# Mutating a minibinder against the KH-like domain of Der

The target is the KH-like domain of the GTPase Der from *Helicobacter acinonychis*.

Target sequence: KRIPTSLLNSVISQATQKHPLPSDGGKLVKVYYATQFATKPPQISLVMNRPKALHFSYKRYLINTLRKEFNFLGTPLIINAKDKK

Starting binder sequence: SYEEILDAVIDKASEYILAERPDEEAIEAILELEKKIASDDEIDLLAPKVNNIYFKVMADKSLSPEERAERFRERIEELKKEVAQ

Predicted structure:
Amino acid sequence: KRIPTSLLNSVISQATQKHPLPSDGGKLVKVYYATQFATKPPQISLVMNRPKALHFSYKRYLINTLRKEFNFLGTPLIINAKDKK
Amino acid sequence: SYEEILDAVIDKASEYILAERPDEEAIEAILELEKKIASDDEIDLLAPKVNNIYFKVMADKSLSPEERAERFRERIEELKKEVAQ
């Protein structure tokens, strides 16, 4: 299953506005955008200024949000982070 | 300046929107442009806002490509005013 990129980003943006990522070493952690690059299983990449700041608890929050919004219940959902480089 | 960066973003995004390129290509092209003309601090401030605007505009299925390009331009013009303060 592939989530349309605009909807994926709308949901991710909403989630990060509701519960902002914790700062990392006094710096704000930003998500620039998200893409889905695989479907079996669904894999989502977050492009971020500080990808190492995406800790497992926040990743789980995003996974739970996406499962509710896009009917991934019972499906492994993987979120990775990468730098904008 | 923020205005110069955002003007360049309008031109680049409009090109991709009017050509109906996939959202992933458009958003990557915008980020690559920003990396060439803006500092990391400017990107951290602007890119999440620009990308949020882009995806909200593209999520509206009722708009033609021409309407999307104009709506994107209008929203970025509003953003210019916000960041000028």

All structures and binding outcomes here are computed predictions, not laboratory measurements.

## Helix 3 and the target's tyrosines

Is the combination of I43W, A47F, F55Y and M58N favourable or unfavourable for binding?

Strongly unfavourable, by prediction, so the starting design remains the incumbent, the best so far. In its helix 3, Ile43 and Ala47 rest against target Tyr32, Phe55 meets target Thr5, Ser6, Asn9 and Tyr33, and Met58 has no lasting contact. The variant cannot be placed reliably on the target. Two bulky rings may crowd Tyr32, but no mutation is isolated here.

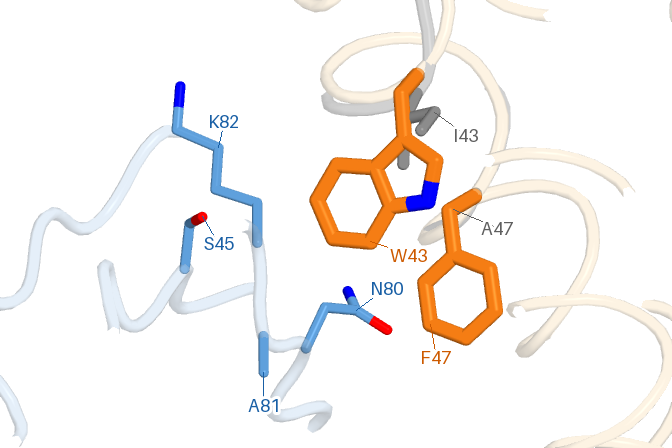
I43W and A47F near target Ser45, Asn80, Ala81 and Lys82, with the old binder overlaid on the new pose, old side chains gray, new ones orange and target residues blue. Throughout, dashed lines are the polar contacts of just the one model drawn; a bond that most other predictions lack is treated as absent in the text.

Suppose N51F is introduced. What happens to binding?

It likely improves, and this variant becomes the incumbent. Asn51, in binder helix 3, hydrogen-bonds to the backbone of target Tyr32. Phe51 gives up that bond and lies against both Tyr32 and Tyr33. An aromatic ring plausibly gains more from the two tyrosines than the amide does from its bond.

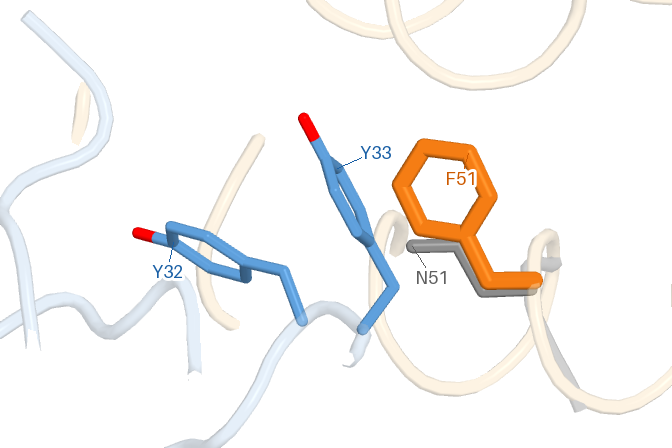
N51F beside target Tyr32 and Tyr33.

Should I expect I27A, E34M, D40E and N52Q to boost binding?

No, expect about the same, and the incumbent stays. In binder helix 2, the smaller Ala27 still reaches target Tyr33, while position 34 has no stable contact. In helix 3, Asp40's salt bridge to target Lys84 gives way to Glu40 grazing Lys85, and Gln52 hydrogen-bonds to target Gln17 where Asn52 bonds to Ser13. The mutations may each be harmless, or their effects may cancel.

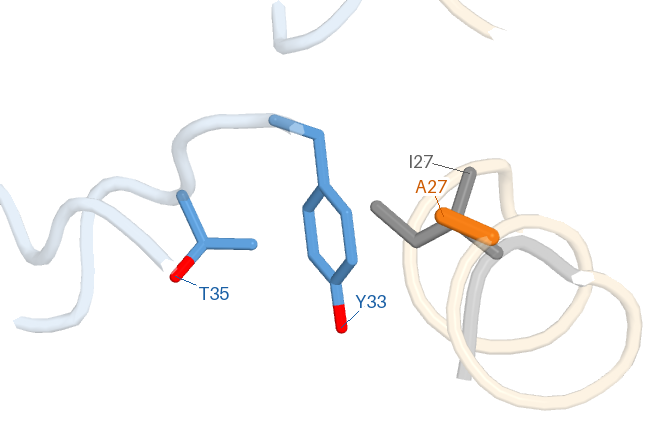
I27A with target Tyr33 and Thr35.

Does A47F alone affect how the binder binds?

It seems to: predicted binding weakens sharply, and the mutation is dropped. Binder Ala47 sets only a methyl group against target Tyr32, and with phenylalanine no dependable complex emerges. There is probably too little room for a ring.

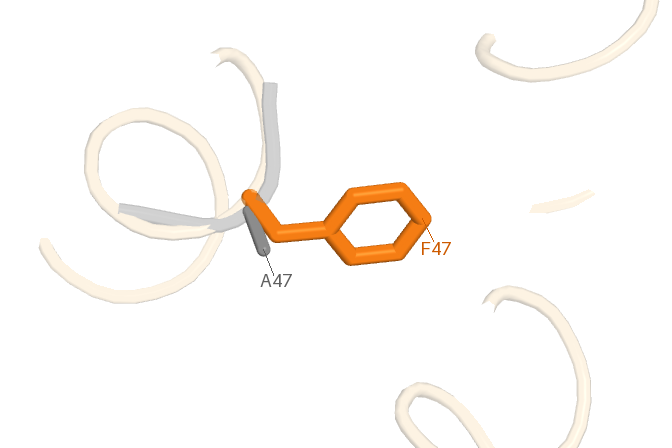
A47F, with the old binder overlaid on the new pose and no target residue near enough to draw.

## Helices 2 and 3 along the binding face

Does the variant with D23T, L31Q, D44Q and P48L retain less affinity than the incumbent?

Yes, it is predicted to retain far less. In the incumbent's helix 2, Asp23 touches target Thr5 and Leu31 touches Tyr33 and Lys84. In its helix 3, Asp44 hydrogen-bonds to target Tyr32 and Asn49, and Pro48 sits against Lys30 and Tyr32. With all four replaced, the binder's placement is uncertain and the blame cannot be divided.

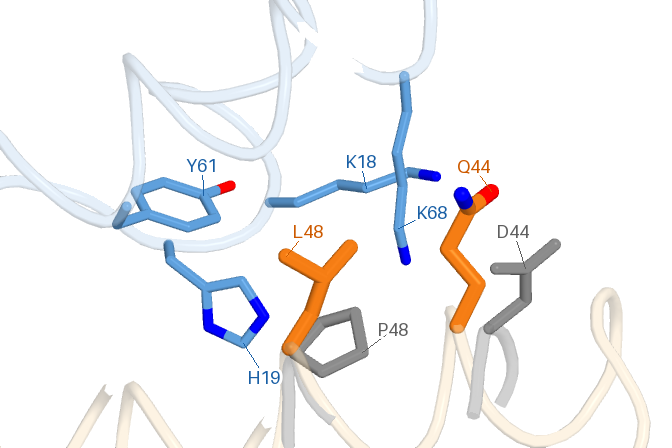
P48L and D44Q near target Lys18, His19, Tyr61 and Lys68, with the old binder overlaid on the new pose.

Is I43L favourable or unfavourable?

Neither; it looks neutral in the prediction and is not adopted. Like isoleucine, binder Leu43 contacts target Tyr32 and Lys84, as suits a nonpolar side chain of equal size. Nearby, binder Leu31 gains contact with Tyr32, while both it and Asp40 let go of Lys84.

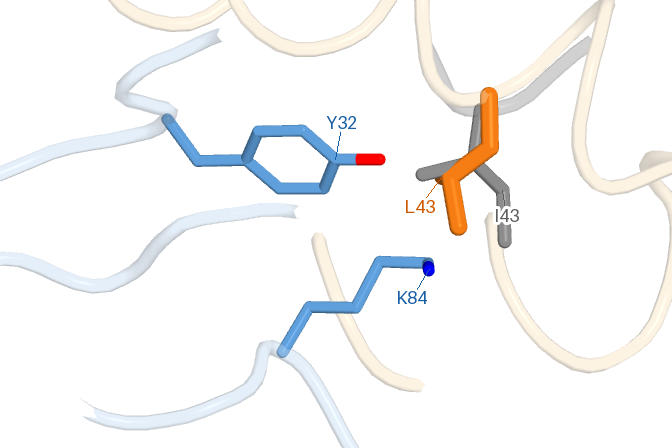
I43L beside target Tyr32 and Lys84.

What would happen with S14T, R21K, I27L and F51N together?

Binding would probably weaken greatly, so the incumbent stands. Binder positions 14, in helix 1, and 21, in a loop, have no regular target partner, and Leu27 keeps the contact with target Tyr33. Asn51 recovers its backbone bond to Tyr32 but forfeits the ring's packing. Undoing N51F is the likeliest cause, though it is not isolated.

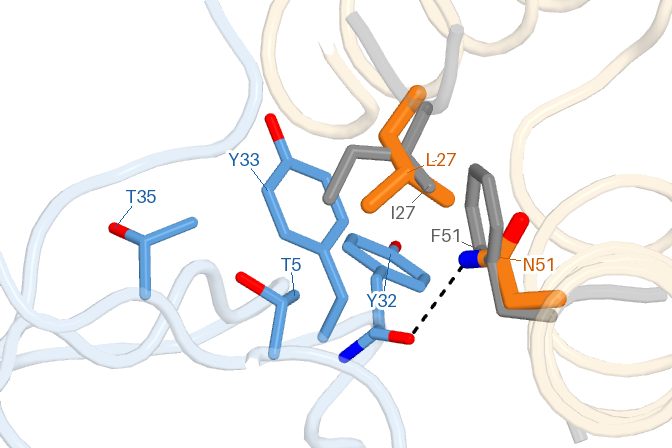
F51N and I27L with target Thr5, Tyr32, Tyr33 and Thr35.

Should I expect a boost from I27Q, D40Y, I43Q and F51L?

No, expect a steep decline, with no trustworthy bound arrangement. Polar glutamines replace binder isoleucines that lean on target Tyr33 and Tyr32, Tyr40 lacks the charge for a salt bridge to target Lys84, and position 51 loses its ring. Any of these could contribute, and none is kept.

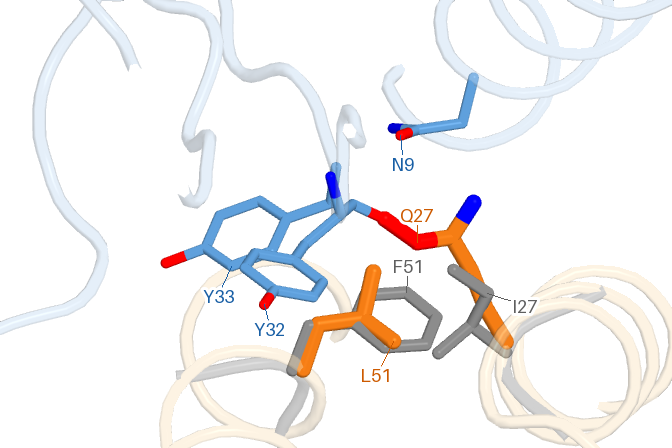
I27Q and F51L near target Asn9, Tyr32 and Tyr33, with the old binder overlaid on the new pose.

Do I27A, K49R, F51M and R68K affect binding?

They seem to: modelled binding weakens, and the incumbent holds. Binder positions 49 and 68, in helices 3 and 4, stay positively charged and make no persistent contact. Ala27 still meets target Tyr33, and Met51 reaches both tyrosines. Flexible methionine may be a poorer partner for them than a flat ring, although the accompanying mutations leave that open.

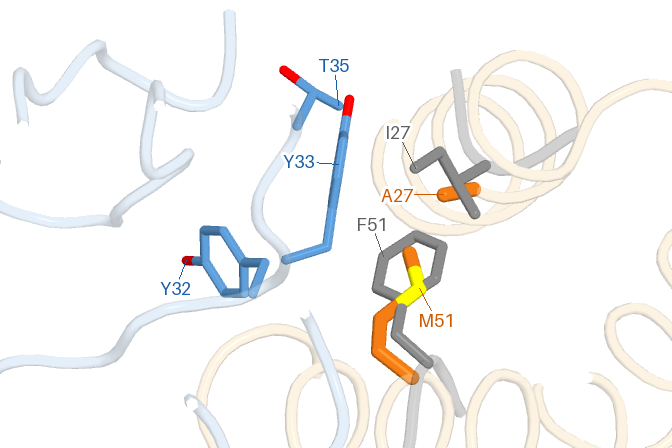
F51M and I27A with target Tyr32, Tyr33 and Thr35.

Does the L33A variant retain less affinity than the incumbent?

No, its computed affinity is about the same, and the incumbent is unchanged. Neither side chain at this helix 2 position steadily engages the target, which fits the lack of effect.

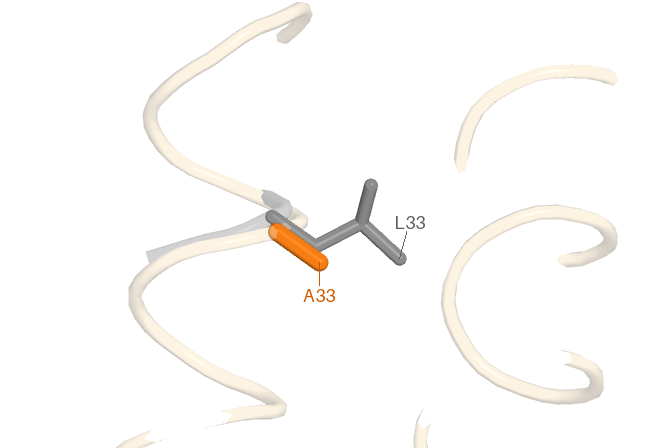
L33A, with no target residue close enough to show.

Is F51L on its own favourable or unfavourable?

Very unfavourable, the prediction says. Binder Phe51 spans target Tyr32 and Tyr33, whereas the leucine variant finds no convincing fit. Since leucine is also hydrophobic, this site probably rewards the reach and flat aromatic face of phenylalanine, which stays.

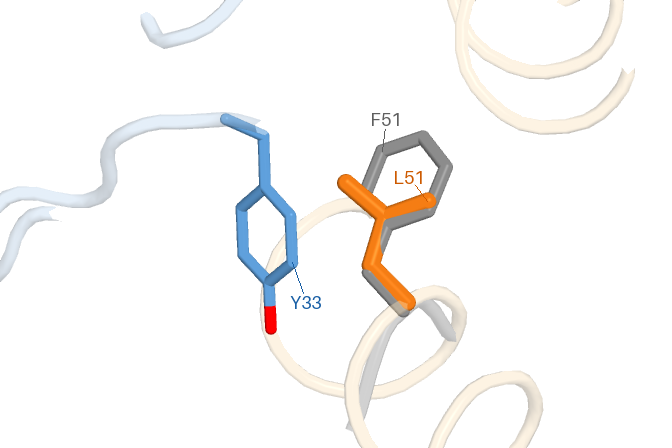
F51L near target Tyr33, with the old binder overlaid on the new pose.

## Around target Lys30, Thr5 and Lys84

Suppose the binder carries P48E. How would it fare?

Binding would probably be much weaker, so Pro48 is retained. Its compact ring nestles against target Lys30 and Tyr32. Glutamate might seem a natural partner for the lysine, yet the variant has no well-defined binding position. Proline's nonpolar surface, or its constraint on the backbone, may matter more.

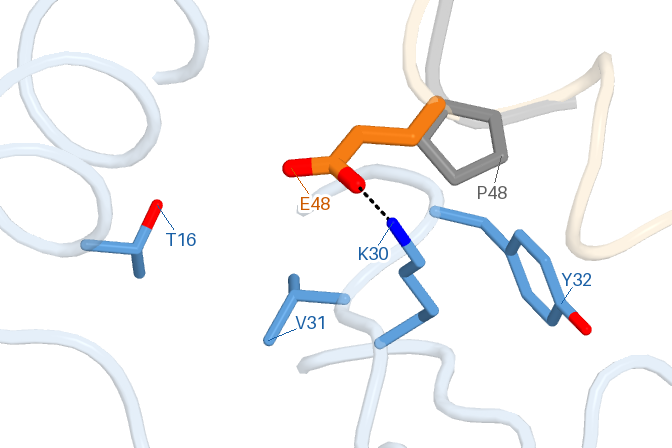
P48E with target Thr16, Lys30, Val31 and Tyr32.

Should I expect D23K to strengthen binding?

No, expect a large decline; Asp23 stays. This binder residue contacts target Thr5, and lysine leaves the complex unresolved. The target is rich in lysine and arginine, so reversing the charge may cause repulsion, but the Thr5 contact alone does not explain so large a loss.

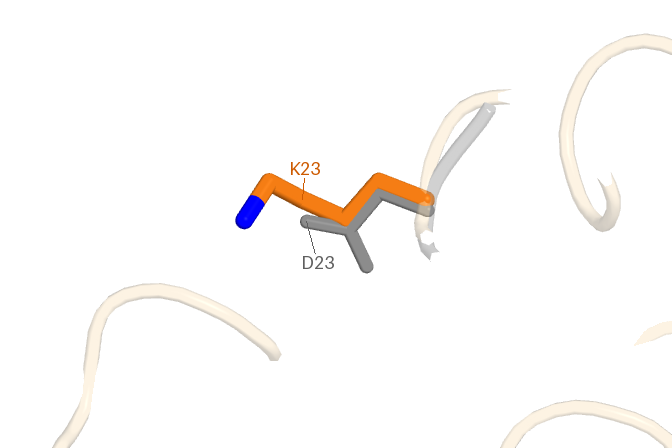
D23K, with the old binder overlaid on the new pose and no target residue within drawing range.

Do Y2I, L31H, L45F and K56E make a difference?

Apparently so: predicted binding falls heavily, and the variant, which cannot be positioned with confidence, is discarded. Of the binder residues replaced, only Leu31 consistently touches the target, at Tyr33 and Lys84. The more polar histidine is therefore a suspect, though the other mutations could disturb the binder's own helices.

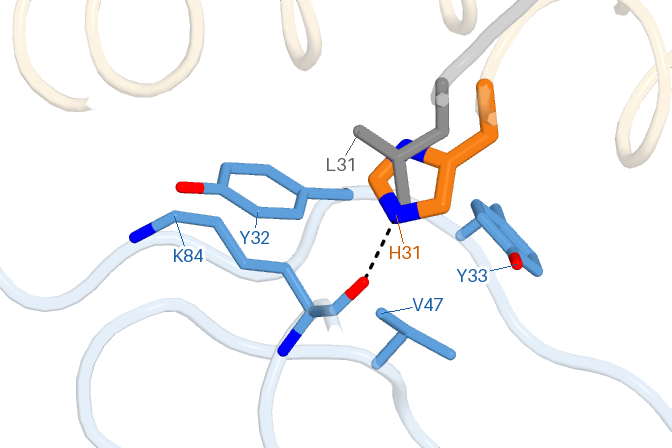
L31H with target Tyr32, Tyr33, Val47 and Lys84.

Does a variant with Y2K, A8K, D23A and F51N hold less affinity than the incumbent?

Yes, far less is predicted, and it is set aside. The new lysines in binder helix 1 find no lasting partner. Ala23 loses target Thr5, Asn51 trades tyrosine packing for the backbone bond, and binder Ile43 and Ala47 slip off target Tyr32. Thinner packing around the tyrosines is a plausible reason.

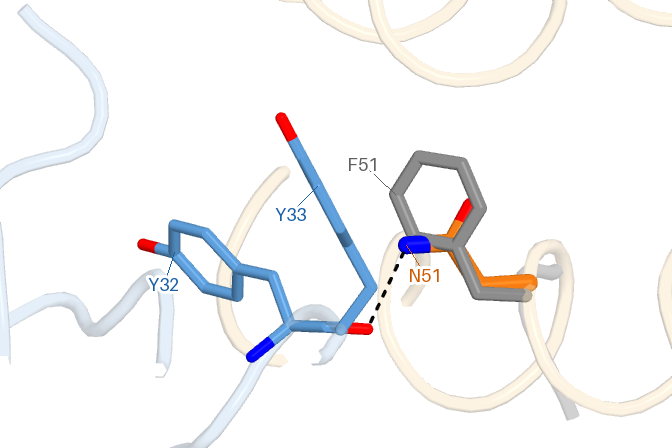
F51N beside target Tyr32 and Tyr33.

## The binding face and the scaffold around it

Taken together, are R21K, I27A, L33A and I43L favourable or unfavourable?

Favourable, as modelled, and all four join Phe51 in a new incumbent. Binder Lys21 and Ala33 form no stable contacts, Ala27 keeps target Tyr33, and Leu43 keeps Tyr32 and Lys84. Binder Glu24 gains target Thr35, Leu31 moves from Tyr33 to Tyr32, and Lys35 stops packing against Lys84. Similar shifts occur in earlier variants without benefit, and L33A and I43L each look neutral alone, so the contacts do not explain the gain.

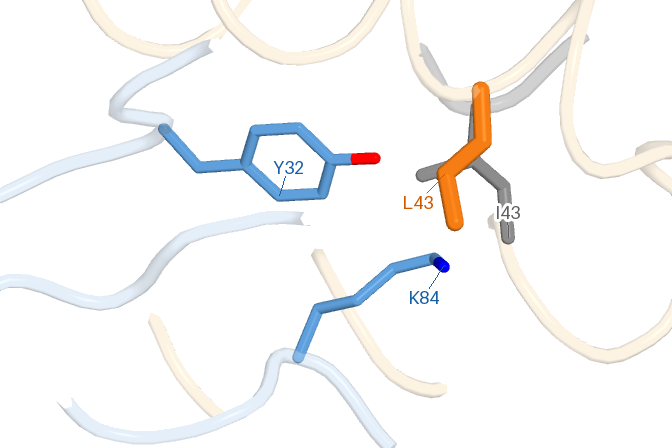
I43L with target Tyr32 and Lys84.

What happens if D11E, E34A, V50T and Y54F are added?

Binding likely improves slightly, and this variant takes over as the incumbent. These positions, across binder helices 1 to 3, have no sustained target contact before or after. Any benefit is presumably indirect, perhaps through helix stability or packing.

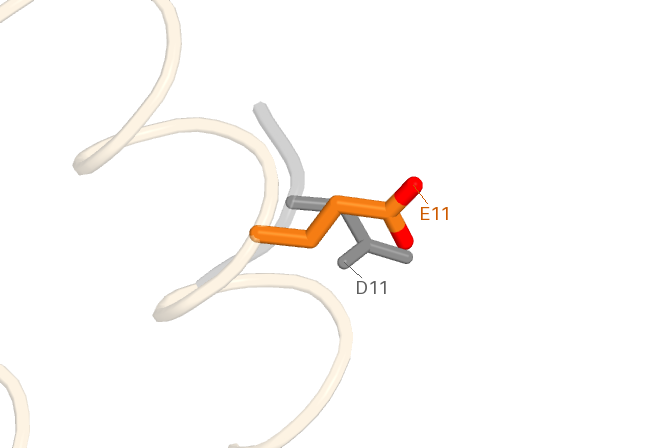
D11E, with no target residue near enough to appear.

Should I expect N52K to boost binding?

No, expect a decline, so Asn52 remains. This residue in binder helix 3 hydrogen-bonds to target Ser13, whereas the longer lysine bonds to Gln17. Gln52 makes the same switch within a variant that looks neutral, so the added positive charge may matter more than the change of partner.

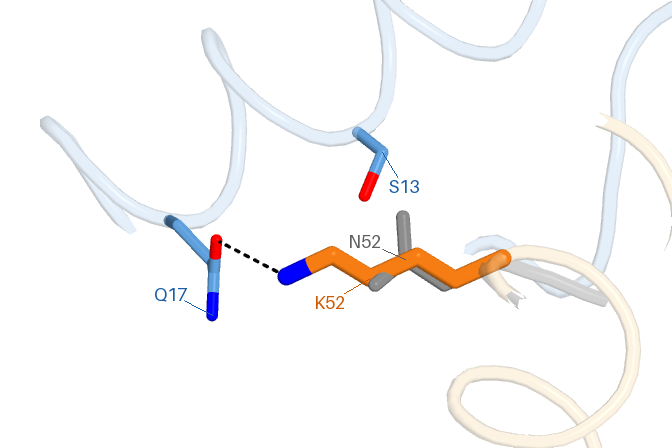
N52K with target Ser13 and Gln17.

## The whole interface

The best design overall carries D11E, R21K, I27A, L33A, E34A, I43L, V50T, N51F and Y54F. It is predicted to bind far better than the starting design, with a confidently modelled interface.

Final binder sequence: SYEEILDAVIEKASEYILAEKPDEEAAEAILEAAKKIASDDELDLLAPKTFNIFFKVMADKSLSPEERAERFRERIEELKKEVAQ

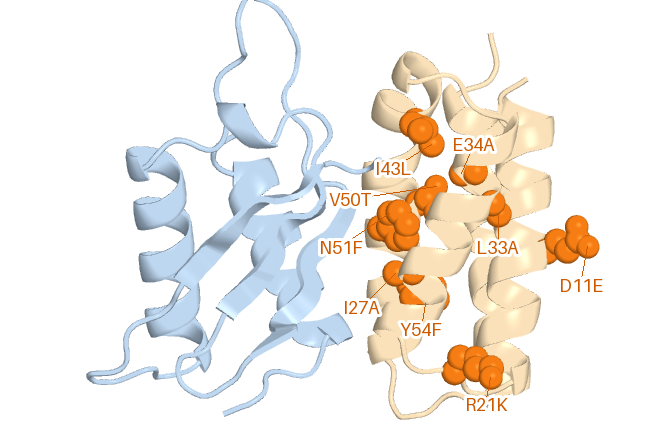
The final complex, with the target pale blue, the binder pale orange and side chains that differ from the start as orange spheres.

What does this target want from a binder?

The predictions favour a close-fitting nonpolar surface over target Tyr32 and Tyr33. On the binder, that means aromatic Phe51, the only mutation to help on its own, together with small Ala47, compact Pro48, Leu31, and leucine or isoleucine at 43. Alanine suffices at 27.

Around this core, they favour Asp23 by target Thr5 and Asn52 by target Ser13. The best design also keeps Phe55 against target Thr5, Ser6, Asn9 and Tyr33, Asp44 bonded to Tyr32 and Asn49, and Asp40 paired with Lys84 and Lys85, though none of these three is mutated alone.

The predictions argue against a bulky ring at binder position 47, glutamate at 48, lysine at 23 or 52, and giving up the aromatic ring at 51.